Q: The target is bacterioferritin from Pseudomonadota, possibly one domain of it: MKGDVKIINYLNKLLGNELVAINQYFLHARMFKNWGLMRLNDVEYHESIDEMKHADKYIERILFFRRNPQLTGFRQTGDW

The starting binder is a nanobody: EVQLVESGGGLVQPGGSLRLSCAASGSISNTVFSAWYRQAPGKGRELVAGIESNGKAHYADSVKGRFTISRDNAKNTLYLQMNSLRPEDTAVYYCAFYMDRPGSRRYPVYWGQGTLVTVSS

Backbone model:
């Protein structure tokens, strides 16, 4: 499973980065809200939602390639 | 159009002090909020302290009482005075300026490249 799985591994790395960003933006938004900075809270909250939409697309793409391994060039080994 | 340069990082022993500076170039008249963030290896970015354009300062609970944020408008420079430093304060510190953009739901945010602070015996 080398060249054929690189796309899924890359997408999982991108997904991991998006999940971190979601949490960071959301936490920062709620810190701003706690400080009474409501516009900054709204801005950071929407950044978190935008990153969630990116993560959703990566998840959909990963699941697509897992259902259709021939589209990645994935060679069946019996463990996927 | 806005460039931010952090400085003042370094190696310091626990209990020591450092003063970080973030010099801004370009137009910063629309700044509504300025902040220091930090990122330790393998961790997410953490909001440490922020200051409003009117001078009101805010702090994360983890640094309250030890860190002081300030801004010198004449020098366009944001400061973070860090006292009683602990090993857990070790991180790359970033400054950020939040700019008002009339008619927008978003604030453009400008980031520096970071300055490393290491607290170790």
């Amino acid at each position: 499973m080398k060249g054929d799985v690189k796309i899924i591994n890359y997408l999982n790395k991108l997904l991991g980065n998006e999940l971190v960003a979601i949490n960071q933006y959301f936490l920062h938004a709620r810190m701003f809200k706690n400080w009474g900075l409501m516009r900054l809270n709204d801005v950071e909250y929407h950044e978190s939602i935008d990153e969630m939409k990116h993560a959703d697309k990566y998840i959909e793409r990963i699941l697509f390639f897992r259902r259709n391994p021939q589209l990645t060039g994935f060679r069946q080994t019996g463990d996927w | 159009e806005v460039q931010l340069v952090e400085s003042g990082g370094g190696l310091v022993q626990p209990g020591g002090s450092l003063r970080l500076s973030c010099a801004a170039s370009g137009s910063i008249s629309n700044t509504v909020f300025s902040a220091w963030y930090r990122q330790a290896p393998g961790k997410g970015r953490e909001l440490v302290a922020g200051i409003e354009s009117n001078g009101k300062a805010h702090y994360a609970d983890s640094v309250k009482g030890r860190f002081t944020i300030s801004r010198d408008n004449a020098k366009n420079t944001l400061y973070l005075q860090m006292n009683s430093l602990r090993p857990e304060d070790t991180a790359v510190y970033y400054c950020a300026f939040y700019m008002d953009r009339p008619g927008s739901r978003r604030y453009p945010v400008y980031w520096g490249q970071g300055t490393l602070v290491t607290v170790s015996s």

Where do they meet?

A: At a mostly helical site. With each chain numbered sequentially, not by an antibody scheme, binder F33 in CDR1 rests on a hydrophobic patch of target F32, W35, L37 and L40. Around it, binder E52, H58 and Y98 meet target L37, W35 and L40, respectively. Framework Y37, R45 and L47 gather at target H28, while CDR3 reaches target R39, V43, E47 and D50. All structures and rankings here come from computation, not experiment. Each trial mutates the best binder so far, called the template.

Q: What happens with E52A, Y59I and R106N?

A: The design ranks lower and has no reliable pose. In the template, E52 lies against target L37, Y59 grazes target W35, and R106 forms salt bridges with target E47 and D50. Neutral asparagine cannot replace that charge pairing, though any of the mutations could be responsible.

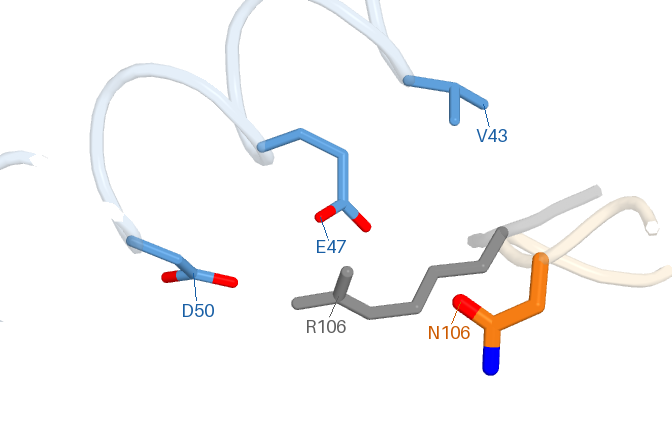
Binder R106N is shown with the old side chain gray, the new one orange, and target V43, E47 and D50 blue. The close-ups each come from a single predicted structure, whose polar contacts are dashed; the discussion ignores those that don't recur across predictions.

Q: And E52W, Y59W and Y98K?

A: These rank far lower, with no dependable placement. Binder Y98 normally covers target L40, so lysine may put a charge where a ring fits better. The tryptophans also add bulk at positions next to target L37 and W35.

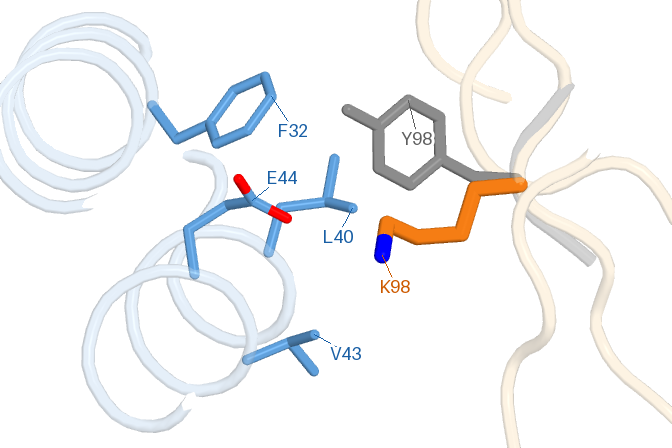
Binder Y98K is overlaid on the template's pose near target F32, L40, V43 and E44.

Q: How about F33A, E52W and Y98R?

A: The ranking falls steeply, and the new contacts are uncertain. Alanine removes the binder's ring from the hydrophobic patch, arginine brings charge to the position facing target L40, and tryptophan might crowd target L37.

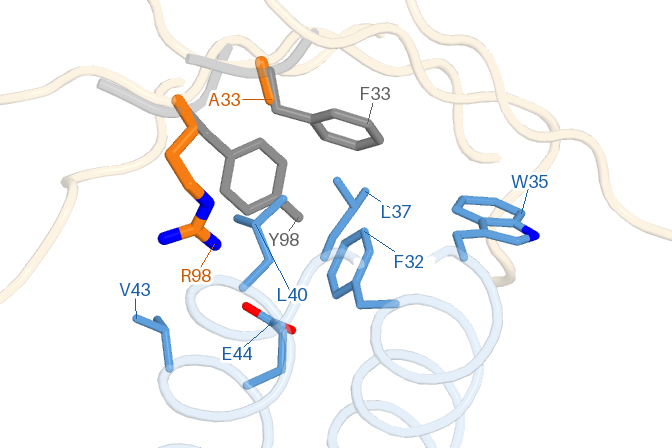
Binder Y98R and F33A are overlaid on the template's pose by target F32, W35, L37 and L40.

Q: What do Y59M and D100Y do?

A: They leave the ranking about level, so the template stays. Binder M59 skims target W35 as the tyrosine does, and Y100 loses the aspartate's faint contact with target R39. Neither position seems to contribute much in this template.

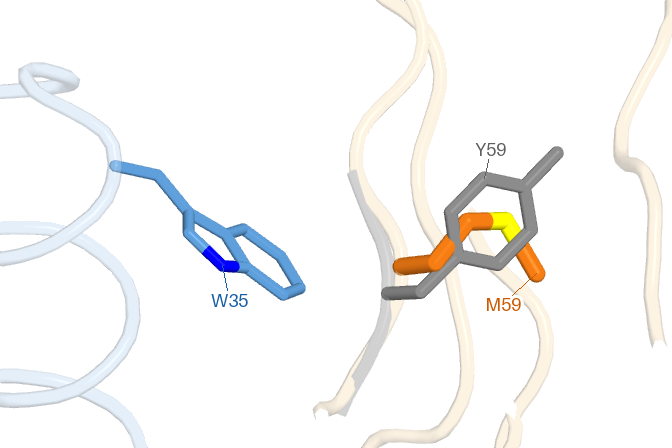
Binder Y59M appears beside target W35.

Q: What about F33R with R106V?

A: That pair ranks far lower and yields no trustworthy pose. A charged arginine is probably a poor substitute for binder F33 among the target's hydrophobic side chains, and valine cannot keep the salt bridges to target E47 and D50.

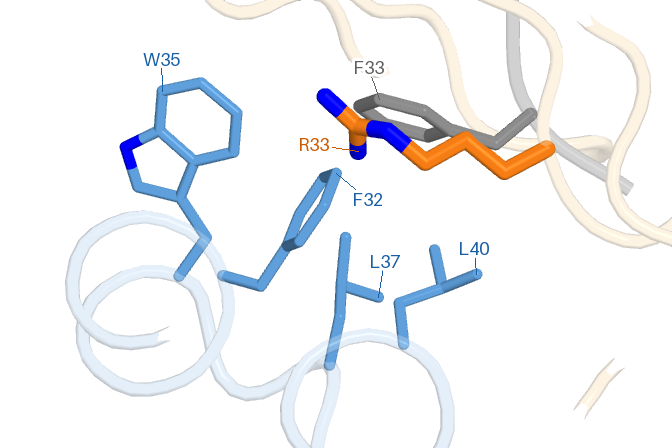
Binder F33R is drawn with target F32, W35, L37 and L40.

Q: How do H58F and Y107W fare?

A: About the same as the template, and neither is kept. Binder F58 reaches target L37 as well as W35, and binder Y98 gains target F32. W107 still lies along target R39, L40 and V43 but lacks the tyrosine's hydrogen bond to R39. Backbone hydrogen bonds from binder L47 to target H28 and binder S104 to target R39 also go, perhaps offsetting the added packing.

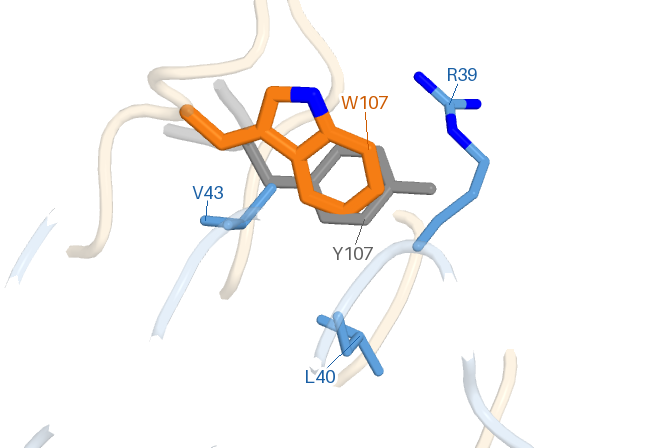
Binder Y107W is shown with target R39, L40 and V43.

Q: Suppose CDR3 takes S104Q, R106L and Y107I?

A: The ranking is essentially unchanged, and the template stands. Binder positions 104 and 107 lose their hydrogen bonds to target R39, and the salt bridges to target E47 and D50 disappear. I107 keeps contact with target R39 and V43, though not L40. Those polar bonds appear dispensable in this combination.

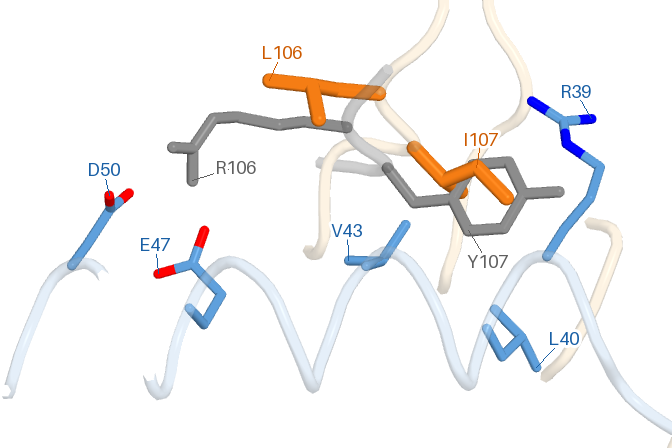
Binder Y107I and R106L appear with target R39, L40, V43, E47 and D50.

Q: What comes of E52K, S104A and Y107K?

A: A lower ranking. Binder K52 trades packing against target L37 for a hydrogen bond to the backbone of target W35, while A104 and K107 make no lasting contact. The pose shifts: binder V32 meets target L37 and L40, and Y98 meets target F32, but F33 leaves target L40 and the framework's hydrogen bonds to target H28 break. Repulsion between K107 and target R39 may contribute.

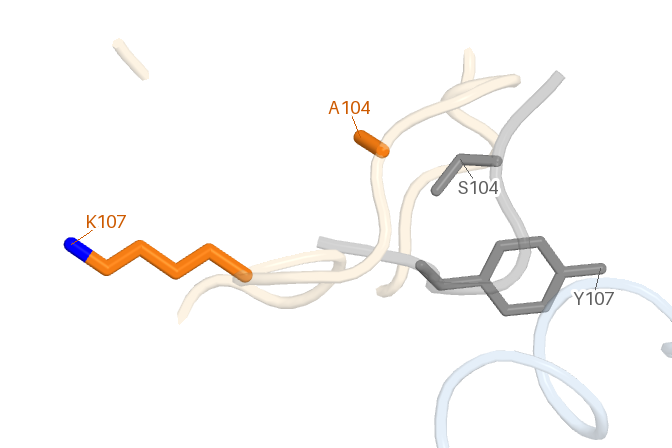
Binder Y107K and S104A are shown with the old binder overlaid on the new pose.

Q: And H58F together with R106V?

A: This variant ranks lower. Binder F58 again adds target L37, but V106 only brushes target V43, the salt bridges are gone, and S104 loses its backbone bond to target R39. Since the trial containing R106L tolerates those same losses, they do not fully explain the drop.

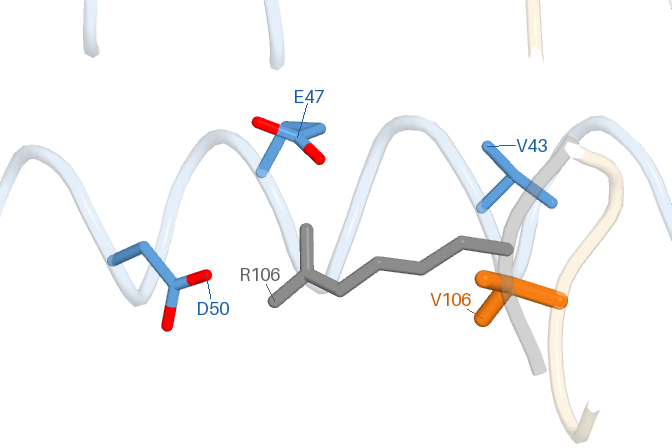
Binder R106V is drawn near target V43, E47 and D50.

Q: Where do F33W, E52I and Y107D land?

A: Far lower, without a credible pose. Aspartate offers little of the surface that binder Y107 lays against target R39, L40 and V43. The other mutations alter the binder residues that share target L37, so the cause cannot be singled out.

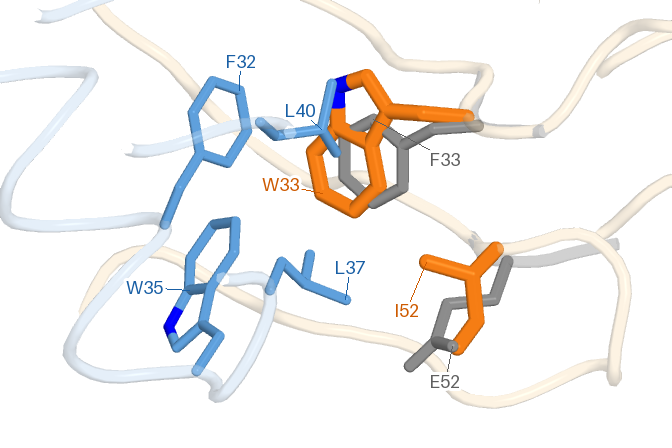
Binder F33W and E52I are overlaid on the template's pose by target F32, W35, L37 and L40.

Q: What about F33W with R105D and G in place of R106, that is, R106G?

A: This ranks higher, and all three mutations enter the template. Binder W33 covers the same target F32, W35, L37 and L40 with a larger ring system. D105 lightly touches target R39 rather than V43, and G106 gives up the salt bridges for glancing contacts with both of those residues. Binder Y98 gains a hydrogen bond to target E44, while R45 loses its bond to target H28. Fuller coverage of the patch or a more flexible, less positive loop could help, but neither effect is isolated.

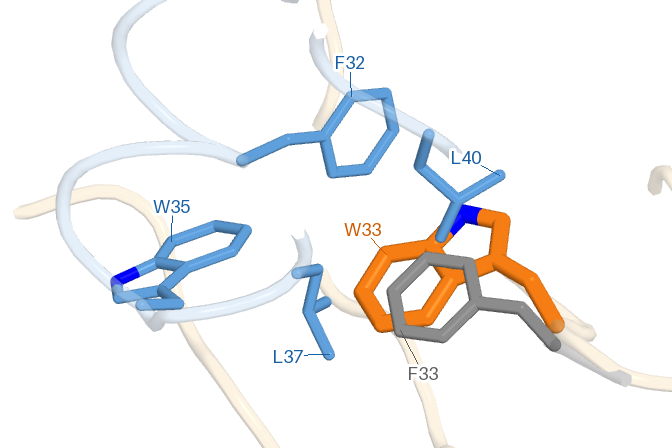
Binder F33W appears with target F32, W35, L37 and L40.

Q: On that template, what do E52W and Y98M give?

A: A much lower ranking, and the binder cannot be placed reliably. Methionine is hydrophobic enough for target L40 but lacks the hydroxyl that can bond to target E44. Tryptophan at binder position 52 may also be too large beside target L37.

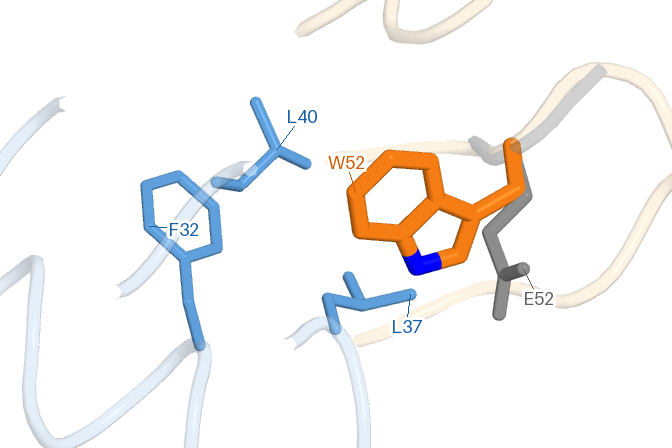
Binder E52W is overlaid on the template's pose near target F32, L37 and L40.

Q: How about W33F, E52I and Y98E?

A: They rank far lower, leaving the pose unresolved. Binder position 33 returns to its smaller ring, and a branched side chain replaces E52 at target L37. Glutamate at 98 would face nonpolar target L40 and acidic E44, a plausible mismatch with both.

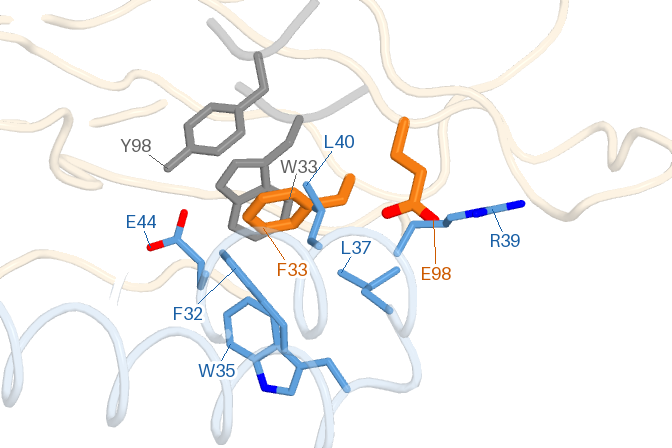
Binder W33F and Y98E are shown with target F32, W35, L37, R39, L40 and E44.

Q: And E52V, H58W and Y107Q?

A: Again the design ranks far lower. In the template these positions rest on target L37, on target W35, and on target R39, L40 and V43, respectively. Reshaping them together may disturb the rim of the patch, but there is no dependable pose to confirm it.

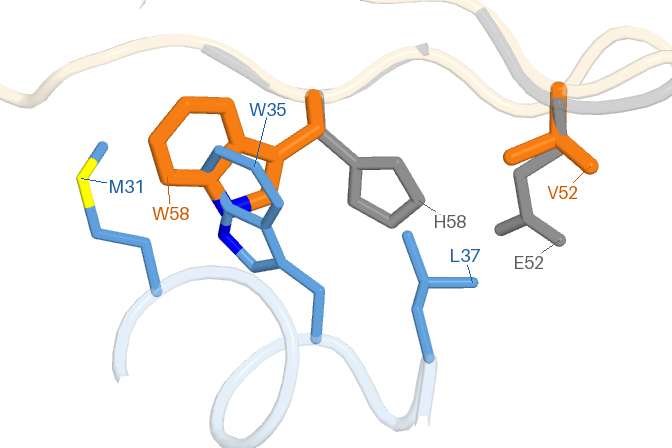
Binder H58W and E52V are overlaid on the template's pose by target M31, W35 and L37.

Q: What follows from Y59N, Y98F and G106D?

A: The variant ranks lower. Binder F98 keeps target L40 and adds H28, but without a hydroxyl it loses the bond to target E44. N59 and D106 give up only marginal contacts. That suggests the hydroxyl is useful, although Y98F is not tested alone.

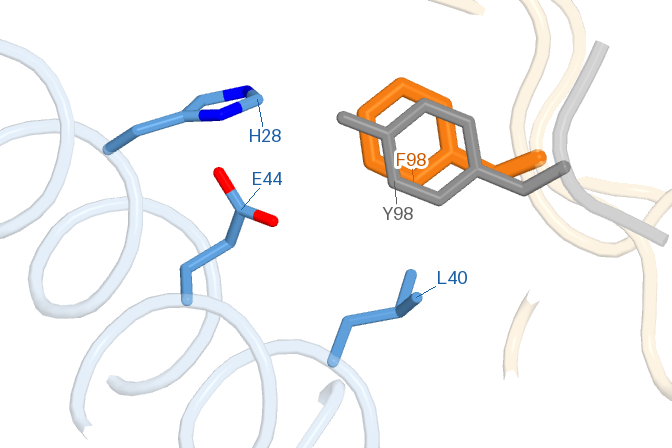
Binder Y98F is drawn with target H28, L40 and E44.

Q: What is the effect of G106K and Y107Q?

A: They lower the ranking. Binder Q107 merely grazes target R39, L40 and V43, where tyrosine packs, and K106 finds no stable partner. Binder L47 also loses target M31. Polar glutamine probably covers this stretch of helix less well.

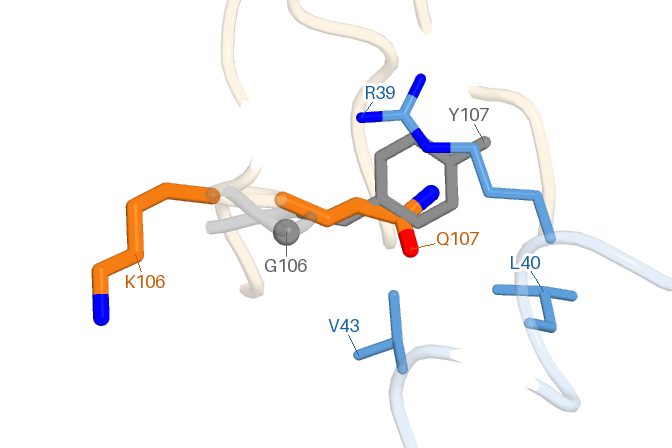
Binder Y107Q and G106K appear near target R39, L40 and V43.

Q: How does H58M with Y59I compare?

A: It ranks far lower, with no convincing pose. Methionine removes the flat ring that binder H58 sets against target W35. Y59 has only slight contact with that tryptophan, so any harm from isoleucine may be indirect, perhaps through the shape of CDR2.

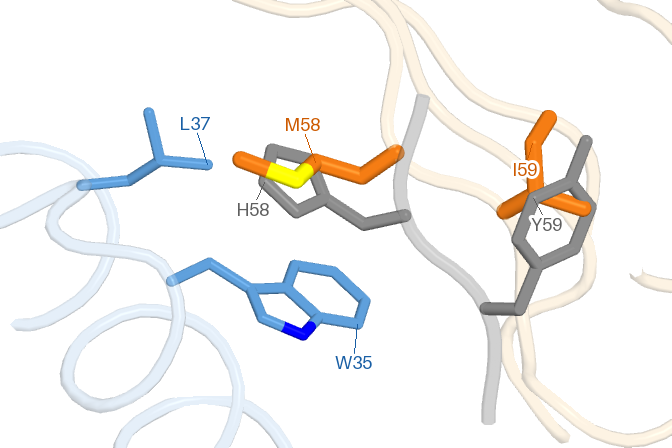
Binder H58M and Y59I are shown with target W35 and L37.

Q: And Y107I with P108I?

A: The pair ranks higher and is carried forward. Binder I107 stays against target R39 and V43 while letting go of L40, and position 108 has no persistent contact before or after. Binder D105 gains a backbone hydrogen bond to target R39, and L47 loses target M31. Replacing proline may let the loop settle differently, but the two mutations cannot be credited separately.

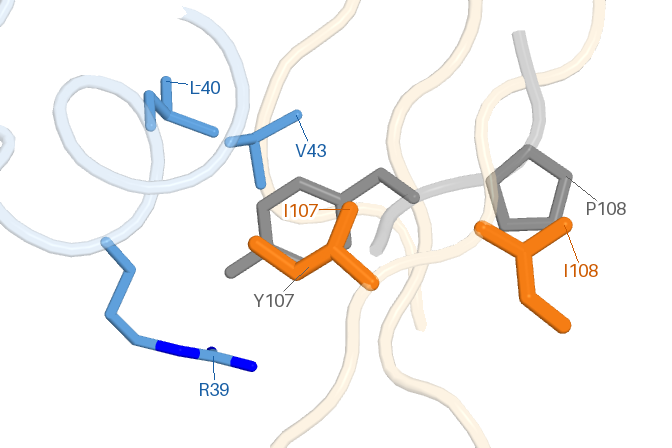
Binder Y107I and P108I are drawn with target R39, L40 and V43.

Q: Which design is best overall?

A: The one carrying F33W, R105D, R106G, Y107I and P108I. It ranks far higher than the start, with moderate confidence in its predicted interface. Its sequence is: EVQLVESGGGLVQPGGSLRLSCAASGSISNTVWSAWYRQAPGKGRELVAGIESNGKAHYADSVKGRFTISRDNAKNTLYLQMNSLRPEDTAVYYCAFYMDRPGSDGIIVYWGQGTLVTVSS

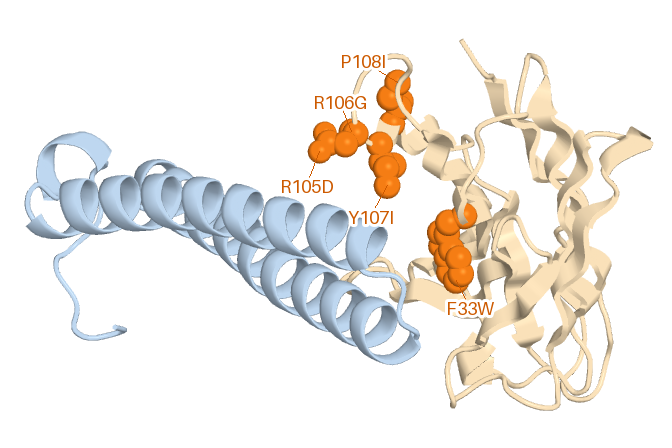
The whole final complex shows the target in pale blue, the binder in pale orange, and side chains that differ from the start as orange spheres.

Q: So what does this target want from a binder?

A: The predictions favor an aromatic residue at binder position 33, tryptophan in the best design, over target F32, W35, L37 and L40. Beside it they favor Y98, whose ring and hydroxyl suit target L40 and E44, along with E52 against target L37 and a ring such as H58 against target W35. Framework Y37 and L47 hold target H28, with L47 also reaching target F32 and W35.

In CDR3, they favor a hydrophobic or aromatic side chain at 107 against target R39 and V43. The best design also engages that arginine through a salt bridge from binder D100 and a backbone hydrogen bond from D105, and does without salt bridges to target E47 and D50.

They argue against alanine or arginine at binder position 33, lysine, aspartate or glutamine at 107, and replacing E52 or Y98. Every trial with such a mutation ranks lower, though always in combination with other mutations.